Side chains at an antibody interface with a bacterial putative gamma-glutamylcyclotransferase

The starting design is an antibody Fv that sets the loops of its heavy chain (HC) and light chain (LC) against a putative gamma-glutamylcyclotransferase from bacteria. The complexes are models and the binding outcomes are predictions drawn from them, with nothing measured.

The target sequence: MERLFVYGTLAPGRSNHYVLEDISGNWEAATLTAYMLDEGWGLEQGFPGIVPSDEGKEVRGSVFSSDHLSEYWSMIDEFEGSDYQRVLVQVRIESDEVIEAYVYALAT

The starting design: VH: QITLKESGPTLVKPTQTLTLTCTFSGFSLTNNHIELSWIRQPPGKALEWLASIDARDHQFYNPSLKSRLTVTKDTSKNQVVLTMTNMDPVDTATYYCARLSAVTFLYWGQGTLVTVSS VL: DIQMTQSPSSLSTSVGDRVTITCRASQDIRFMLAWYQQKPGKAPKLLIYDIDDLQSGVASRFSGSGSGTDFTFTISSLQPEDVATYFCQQGYNVPSTFGQGTKLEIK

Predicted starting complex, target first:
Amino acid sequence: MERLFVYGTLAPGRSNHYVLEDISGNWEAATLTAYMLDEGWGLEQGFPGIVPSDEGKEVRGSVFSSDHLSEYWSMIDEFEGSDYQRVLVQVRIESDEVIEAYVYALAT
Amino acid sequence: QITLKESGPTLVKPTQTLTLTCTFSGFSLTNNHIELSWIRQPPGKALEWLASIDARDHQFYNPSLKSRLTVTKDTSKNQVVLTMTNMDPVDTATYYCARLSAVTFLYWGQGTLVTVSS
Amino acid sequence: DIQMTQSPSSLSTSVGDRVTITCRASQDIRFMLAWYQQKPGKAPKLLIYDIDDLQSGVASRFSGSGSGTDFTFTISSLQPEDVATYFCQQGYNVPSTFGQGTKLEIK
């Protein structure tokens, strides 16, 4: 069982959800503490993303849980591209439980 | 600095096809989490999302207007183009180009008023 | 499509007054609710995202609250420059949809 935290268009009902829709699994609401960067002002990249950090703010999103994610990580990594890196983080789900999940954070 | 600017005709006759161009700067449409959207606003009425396009050339359309809309991009020119067929006076509106940021629209162009009349 | 319903449709009040505008979604949109300000002839300006998160550079007199289907936008002390139309937007599903707007005027 592996998990992916998303905070944007990969979520169900959103434009990029098609990337994940063939993967069998379950969705639930979750939060992550991170800095959210979504502007081109003074920034190198000019594109959206987060940087996980205990000093950041609460970022609301969703966790996708699946026994099949290991088969798809290469495809999802290619979709995200070199602007992002997949990292393991702690997220809080609605039951207030803290679980581990991957997130695509801004690459350094 | 991120900017967006709409260009195209301001007057269109009924049944004609409208073509609008959004020229942007301060970013490239190369990241799959960036979408450029077309949103319109009839005078005194609510905003209506029309279409969007992402870096992978994946297009999204408002289902109520899908048969009339085409969105394309030219990455070498930093442009996104909206085509809307069979224009009618009810399509008179200000047309905006906007950049989707996660699930909200942080960056907007100034808008262009398109009047559809004989 | 998710329908967004605002109330009131217009509001006229005095400088310094507290302003409250409500928005209701036709289904649960979780936290994916934003508020915009639009002045005549101008593009919309994002004020608040994710219910209650203030966009950078936005005055602290603006705030948001709510959950699920019922959301509230508040101006704690109305200023002359706040004359505008305000509207909500859901980002939960495609197509993204907007409220009809609340026209705010000063007496």

Numbering runs sequentially along each chain and follows no antibody scheme. Residues without an HC or LC label belong to the target.

The first HC loop makes close contact. HC Asn31 hydrogen-bonds to Asp83 and Tyr84, HC His33 to Glu80, and HC Glu35 to Ser15, while HC Ile34 rests on Phe47 and Pro48. The third loops of both chains meet around Arg14. Further along, LC Phe31 lies against Arg60 and Gly61, and LC Asp52 and LC Asp53 form salt bridges with Arg60 and Lys57. Each mutant is built on and compared with the reference, meaning the best design so far.

The first mutant changes HC arginine 56 to leucine and LC aspartate 53 to tyrosine. Predicted affinity is about the same, and the start remains the reference. The leucine lies against Phe79 as the arginine does. The tyrosine gives up the Lys57 salt bridge but hydrogen-bonds to Glu58 and leans on Glu58 and Arg60, possibly an even trade.

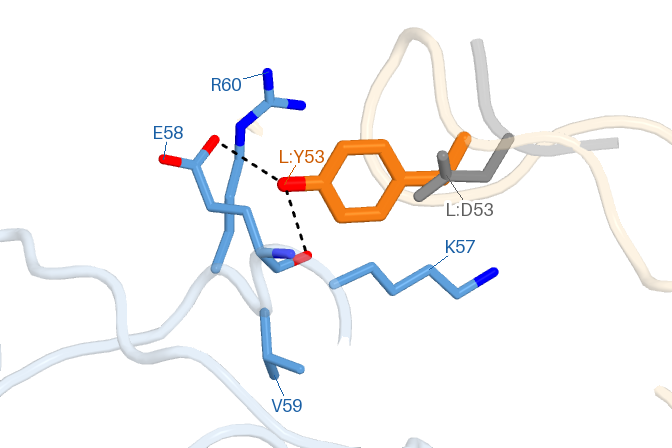
LC aspartate 53 to tyrosine near Lys57, Glu58 and Arg60, with the old side chain gray, the new one orange and target residues blue. Here and below, any dashes link polar atoms that lie close in one sampled model; a bond that most other predictions lack is treated as absent in the text.

Changing HC valine 103 to threonine and LC tyrosine 92 to alanine gives a better predicted binder, which becomes the reference. Neither position alters its own contacts: HC 103 stays against Arg14, and LC 92 only grazes Pro12 through Arg14. Nearby, the HC Ala102 backbone gains a hydrogen bond to Arg14, and LC Arg30 leaves Ala29, Gly61 and Ser62 to bond with the Pro12 backbone. The benefit may be indirect, and neither mutation can be credited alone.

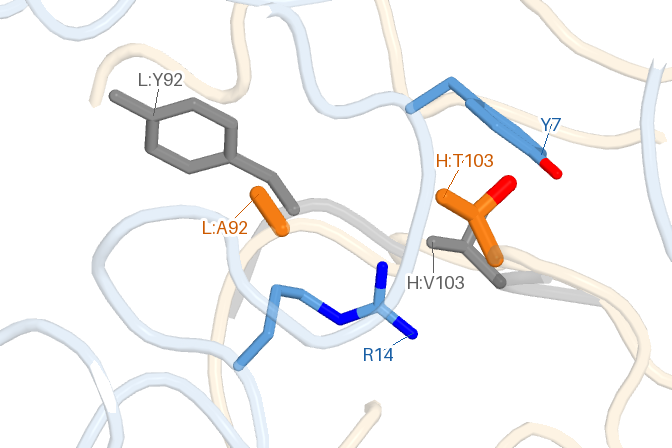
LC tyrosine 92 to alanine and HC valine 103 to threonine, with Tyr7 and Arg14.

With HC phenylalanine 27 to leucine and HC arginine 99 to lysine, the design is predicted to bind far more weakly. Either residue at HC 27 touches Gly46, but the lysine loses arginine's hydrogen bond to the Gly46 backbone. HC Asn31 also loses its bond to Asp83. Lysine keeps the charge without arginine's reach or flat hydrogen-bonding group, which may matter, although the leucine could share the blame.

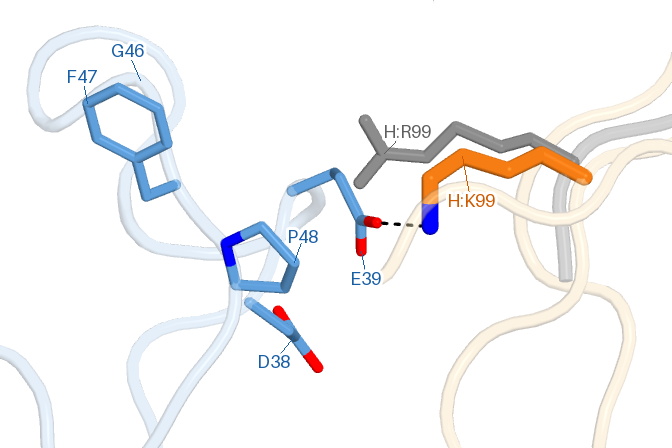
HC arginine 99 to lysine beside Asp38, Glu39 and Gly46.

Next come HC histidine 58 to arginine and LC alanine 92 to serine. Predicted affinity is higher, and both are carried forward. The histidine contacts Tyr18, whereas the longer arginine stays against that ring and reaches on to hydrogen-bond with Asn16 and the Ser15 backbone. HC His33 also gains a bond to Thr9. The serine remains at the fringe, so the contacts point toward the arginine without isolating its effect.

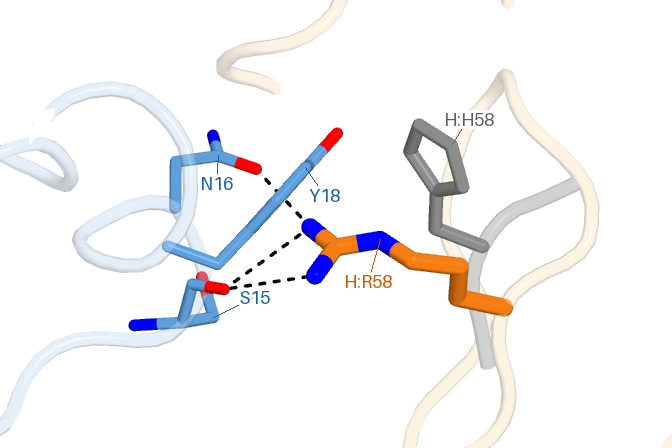
HC histidine 58 to arginine with Ser15, Asn16 and Tyr18.

Mutating HC arginine 56 to aspartate leaves predicted binding essentially unchanged, and the reference stands. The short aspartate only brushes Tyr18 and Phe79, giving up arginine's packing against the latter. Since the position also accepts leucine in the earlier pair, it seems to contribute little.

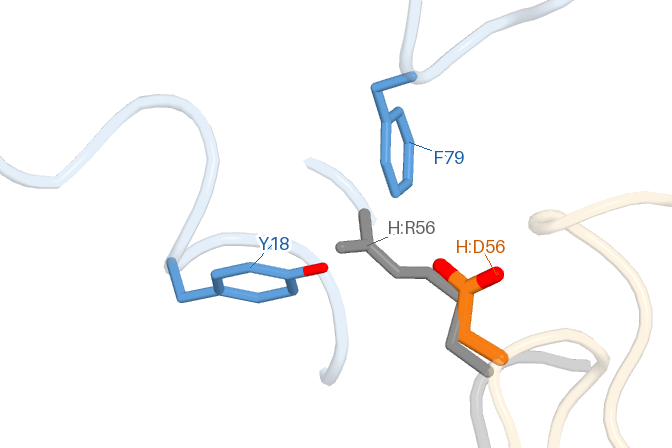
HC arginine 56 to aspartate near Tyr18 and Phe79.

On its own, LC arginine 30 to serine is predicted to weaken binding. The hydrogen bond to the Pro12 backbone disappears, and serine finds no lasting partner. This position in the first LC loop probably needs a long hydrogen-bond donor to reach the target.

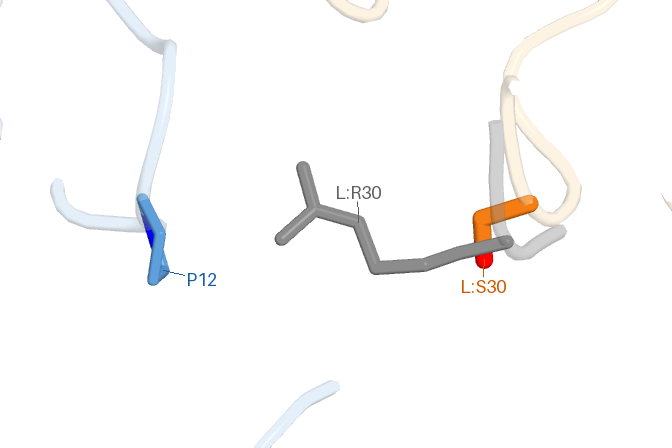
LC arginine 30 to serine opposite Pro12.

HC asparagine 31 to tryptophan yields a poorer predicted binder. The indole lies on Gly46 and Phe47, but the hydrogen bonds to Asp83 and Tyr84 are gone, and neighboring HC Asn32 and HC Ile34 lose packing. Extra surface apparently does not replace a small, well-placed amide.

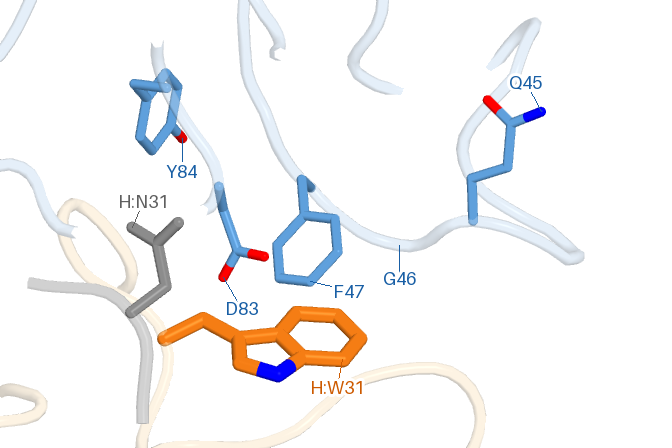
HC asparagine 31 to tryptophan among Gly46, Phe47, Asp83 and Tyr84.

Pairing HC phenylalanine 27 to leucine with LC asparagine 93 to aspartate makes predicted affinity far lower. In the reference these positions only skim the target, at Gly46 and at Gly13 and Arg14 respectively. The mutant cannot be placed reliably, so contacts do not explain the loss. Both mutants carrying HC Leu27 fare badly, but each has a second mutation.

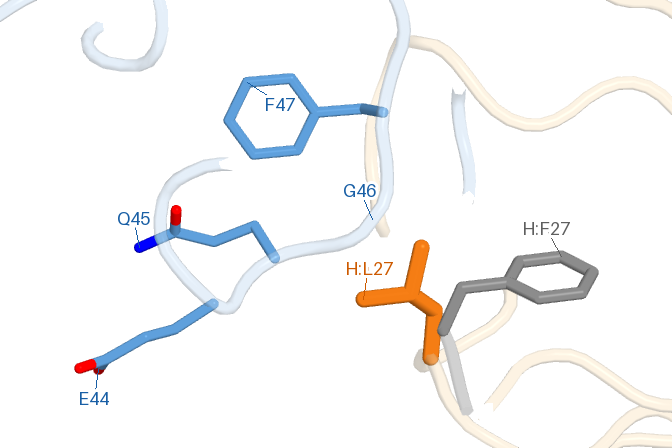
HC phenylalanine 27 to leucine near Gln45, Gly46 and Phe47, with the mutant overlaid on the reference pose.

The single mutation HC alanine 102 to phenylalanine is predicted to strengthen binding, and it joins the reference. Alanine, in the third HC loop, offers only a backbone hydrogen bond to Arg14. Phenylalanine keeps that bond and settles its ring among Tyr7, Met36, Leu37, Pro48 and Gly49. It likely fills a largely hydrophobic pocket that a methyl group cannot reach.

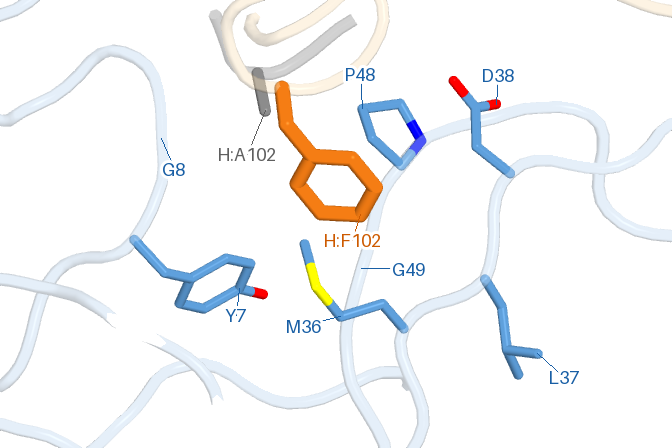
HC alanine 102 to phenylalanine with Tyr7, Met36, Leu37, Pro48 and Gly49.

A mutant combining HC threonine 103 to aspartate and LC phenylalanine 31 to glutamine is predicted to bind more weakly. The aspartate, like the threonine, hardly meets Arg14 and forms no salt bridge with it. The glutamine stays against Arg60 and bonds to its backbone but leaves Gly61. Lost aromatic packing may contribute, as may lost contacts between the first HC loop and Gly46, Phe47 and Tyr84.

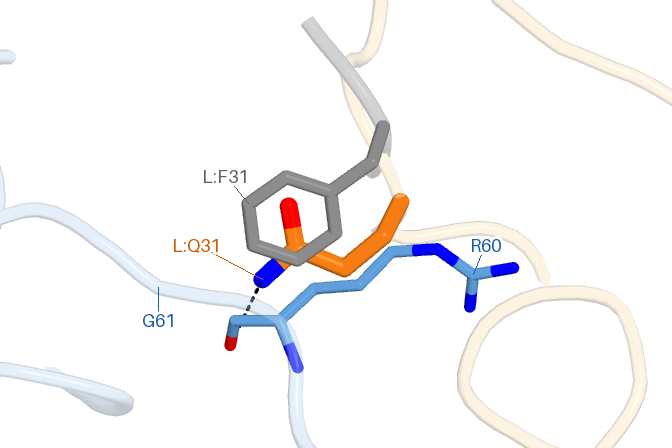
LC phenylalanine 31 to glutamine beside Arg60 and Gly61.

HC glutamate 35 to alanine, together with LC phenylalanine 31 to asparagine, produces a much poorer predicted binder. The pair removes the carboxylate that bonds to Ser15 and the ring that covers Arg60 and Gly61. No dependable arrangement of the complex emerges, so the new contacts are unknown and the cost cannot be divided between the mutations.

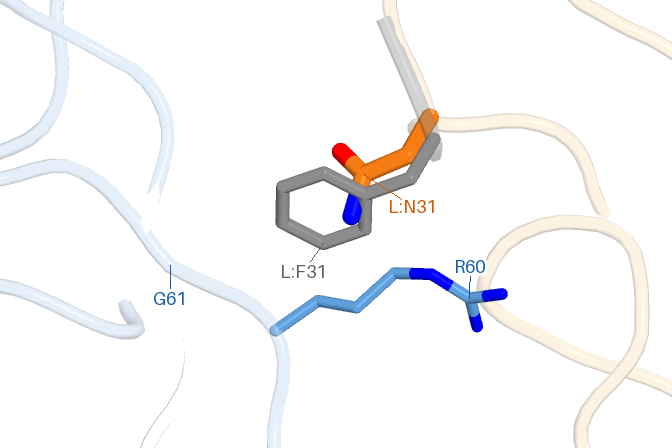
LC phenylalanine 31 to asparagine near Arg60 and Gly61, with the mutant superimposed on the reference pose.

For LC arginine 30 to tyrosine plus LC serine 92 to alanine, predicted affinity is much lower. Tyrosine loses the Pro12 bond and makes no stable contact, while LC 92 stays peripheral. HC Ser101 also loses a hydrogen bond to Asp38. This fits a preference for arginine at LC 30, though the serine may matter more than its light contact suggests.

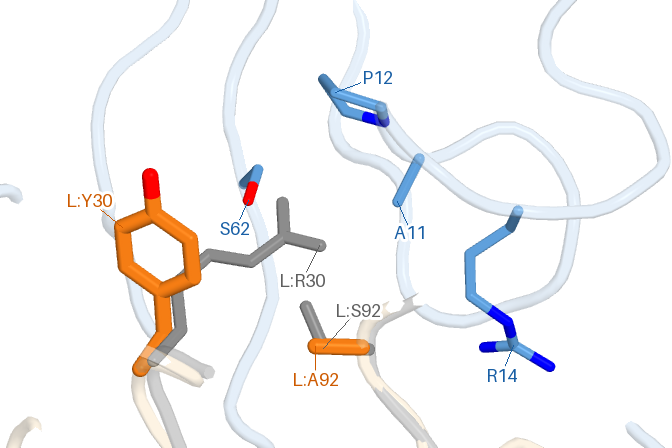
LC serine 92 to alanine and LC arginine 30 to tyrosine, with Pro12, Arg14 and Ser62.

Changing HC leucine 100 to tryptophan makes little difference to predicted affinity, and leucine is retained. Leucine sits at the edge of Thr9, Arg14 and Asp38. Tryptophan presses against Arg14, but the HC Phe102 backbone loses its bond to that same residue, so gain and loss may cancel.

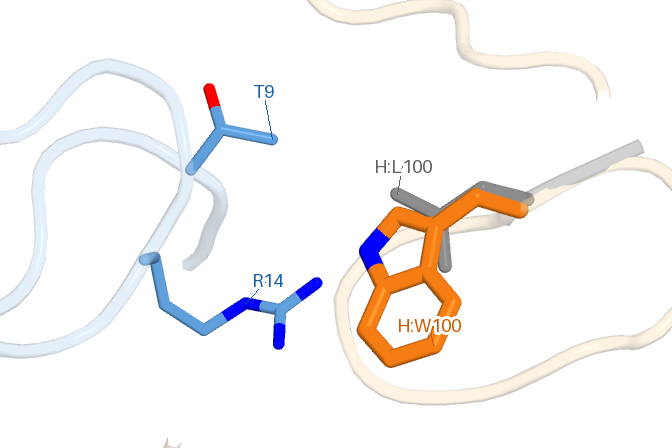
HC leucine 100 to tryptophan beside Thr9 and Arg14.

HC glutamate 35 to asparagine is predicted to weaken binding greatly. The shorter, neutral side chain no longer reaches Ser15, and the antibody shifts on the target, parting HC Phe27 from Gly46 and breaking the bond from HC Asn31 to Asp83. With the position now tested alone, the glutamate looks like an anchor for the whole pose.

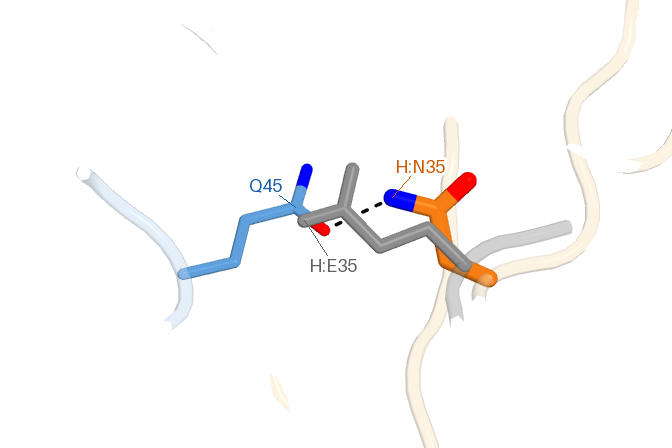
HC glutamate 35 to asparagine with Gln45, the reference binder being overlaid on the mutant's pose.

The mutant with HC threonine 103 to valine and LC arginine 30 to glutamate is a far poorer predicted binder. Valine sits closer against Arg14, but glutamate cannot donate a hydrogen bond to the Pro12 backbone and finds no other partner. HC Phe102 also loses its Arg14 bond and its Met36 contact. That backbone bond first appears alongside HC Thr103, so the threonine may help shape the loop.

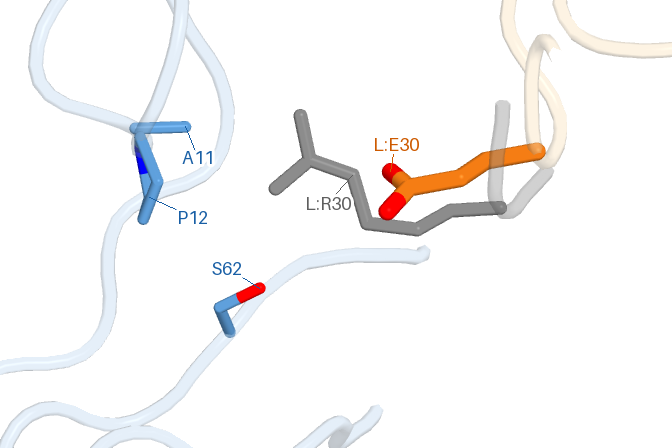
LC arginine 30 to glutamate near Ala11, Pro12 and Ser62.

When HC serine 101 to aspartate accompanies LC arginine 30 to glutamate, predicted affinity is lower. The serine's hydrogen bond to Asp38 gives way to contact with Pro48, plausibly because the two carboxylates repel. The Pro12 bond is again missing, as is the bond from HC Glu35 to Ser15. Either mutation could be responsible.

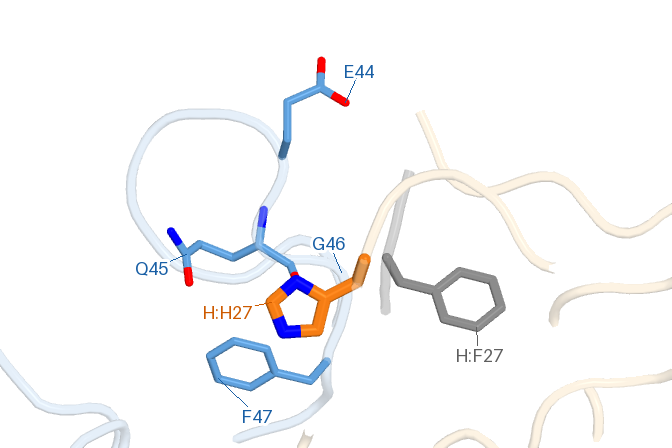
HC serine 101 to aspartate with Leu37, Asp38 and Pro48.

With HC phenylalanine 27 to histidine, the antibody is predicted to bind more weakly. Histidine trades contact with Gly46 for contact with Phe47 and a hydrogen bond to the Gln45 backbone. Along the same loop, HC Asn31 releases Tyr84 and HC Asn32 loses its bond to Asn16. Taken with the leucine mutants, this suggests that phenylalanine helps position the loop.

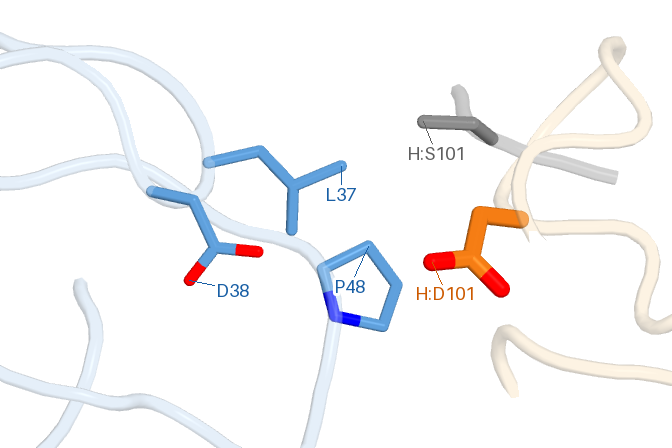
HC phenylalanine 27 to histidine beside Gln45, Gly46 and Phe47.

Combining HC phenylalanine 102 to histidine with LC aspartate 52 to glutamate gives a poorer predicted binder. Histidine occupies the same pocket but misses Leu37, and its polar ring probably suits those surroundings less well. Glutamate preserves the Arg60 salt bridge, although the LC Asp50 backbone loses its bond to Arg60. Both changes may carry a cost.

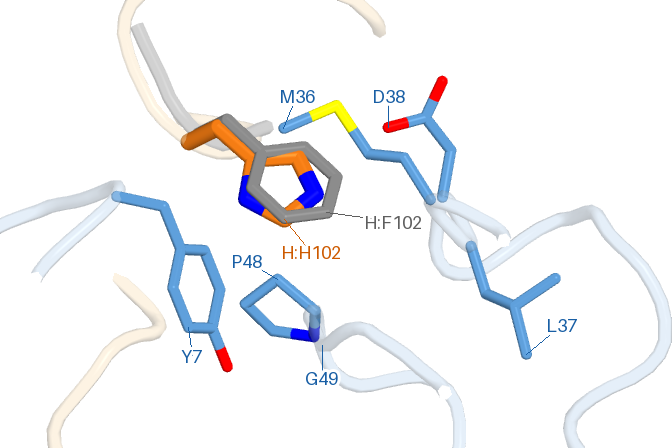
HC phenylalanine 102 to histidine among Tyr7, Met36, Leu37 and Pro48.

The best design overall differs from the start by HC Arg58, HC Phe102, HC Thr103 and LC Ser92. It is predicted to bind far more tightly than the start, and its interface is modeled with confidence.

Its sequence: VH: QITLKESGPTLVKPTQTLTLTCTFSGFSLTNNHIELSWIRQPPGKALEWLASIDARDRQFYNPSLKSRLTVTKDTSKNQVVLTMTNMDPVDTATYYCARLSFTTFLYWGQGTLVTVSS VL: DIQMTQSPSSLSTSVGDRVTITCRASQDIRFMLAWYQQKPGKAPKLLIYDIDDLQSGVASRFSGSGSGTDFTFTISSLQPEDVATYFCQQGSNVPSTFGQGTKLEIK

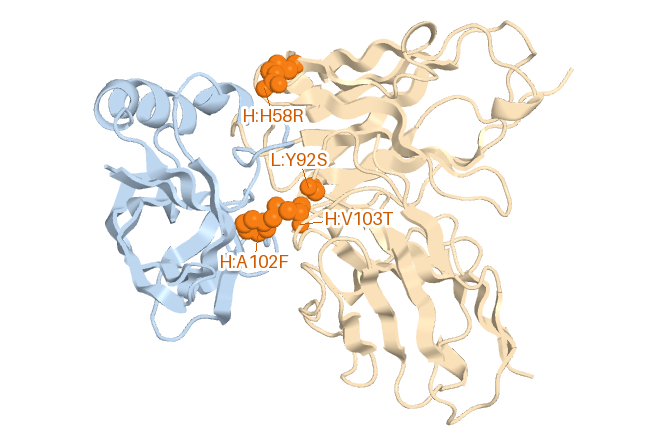
The whole final complex, with the target pale blue, the binder pale orange and side chains that differ from the start as orange spheres.

Against this target, the predictions favor a nonpolar aromatic ring at HC 102, seated among Tyr7, Met36, Leu37 and Pro48, and polar side chains long enough to reach the loop from Pro12 to Asn16. Glutamate at HC 35 and arginine at LC 30 each have the support of a single mutant. Arginine at HC 58, threonine at HC 103 and serine at LC 92 are favored as members of pairs. In the first HC loop, the models prefer asparagine at HC 31 for Asp83 and Tyr84, and phenylalanine at HC 27 beside Gly46.

Paired mutations also argue, less firmly, for keeping HC Arg99 and HC Ser101 near Asp38 and LC Phe31 over Arg60 and Gly61. Acidic residues at LC 52 and LC 53 complement Arg60 and Lys57, though LC 53, like HC 56 and HC 100, shows room for variation. The predictions disfavor shortening the polar anchors, placing acids at LC 30 or beside Asp38, crowding HC 31, and exchanging the phenylalanines at HC 27, HC 102 and LC 31 for polar residues, even when a new hydrogen bond comes with the exchange.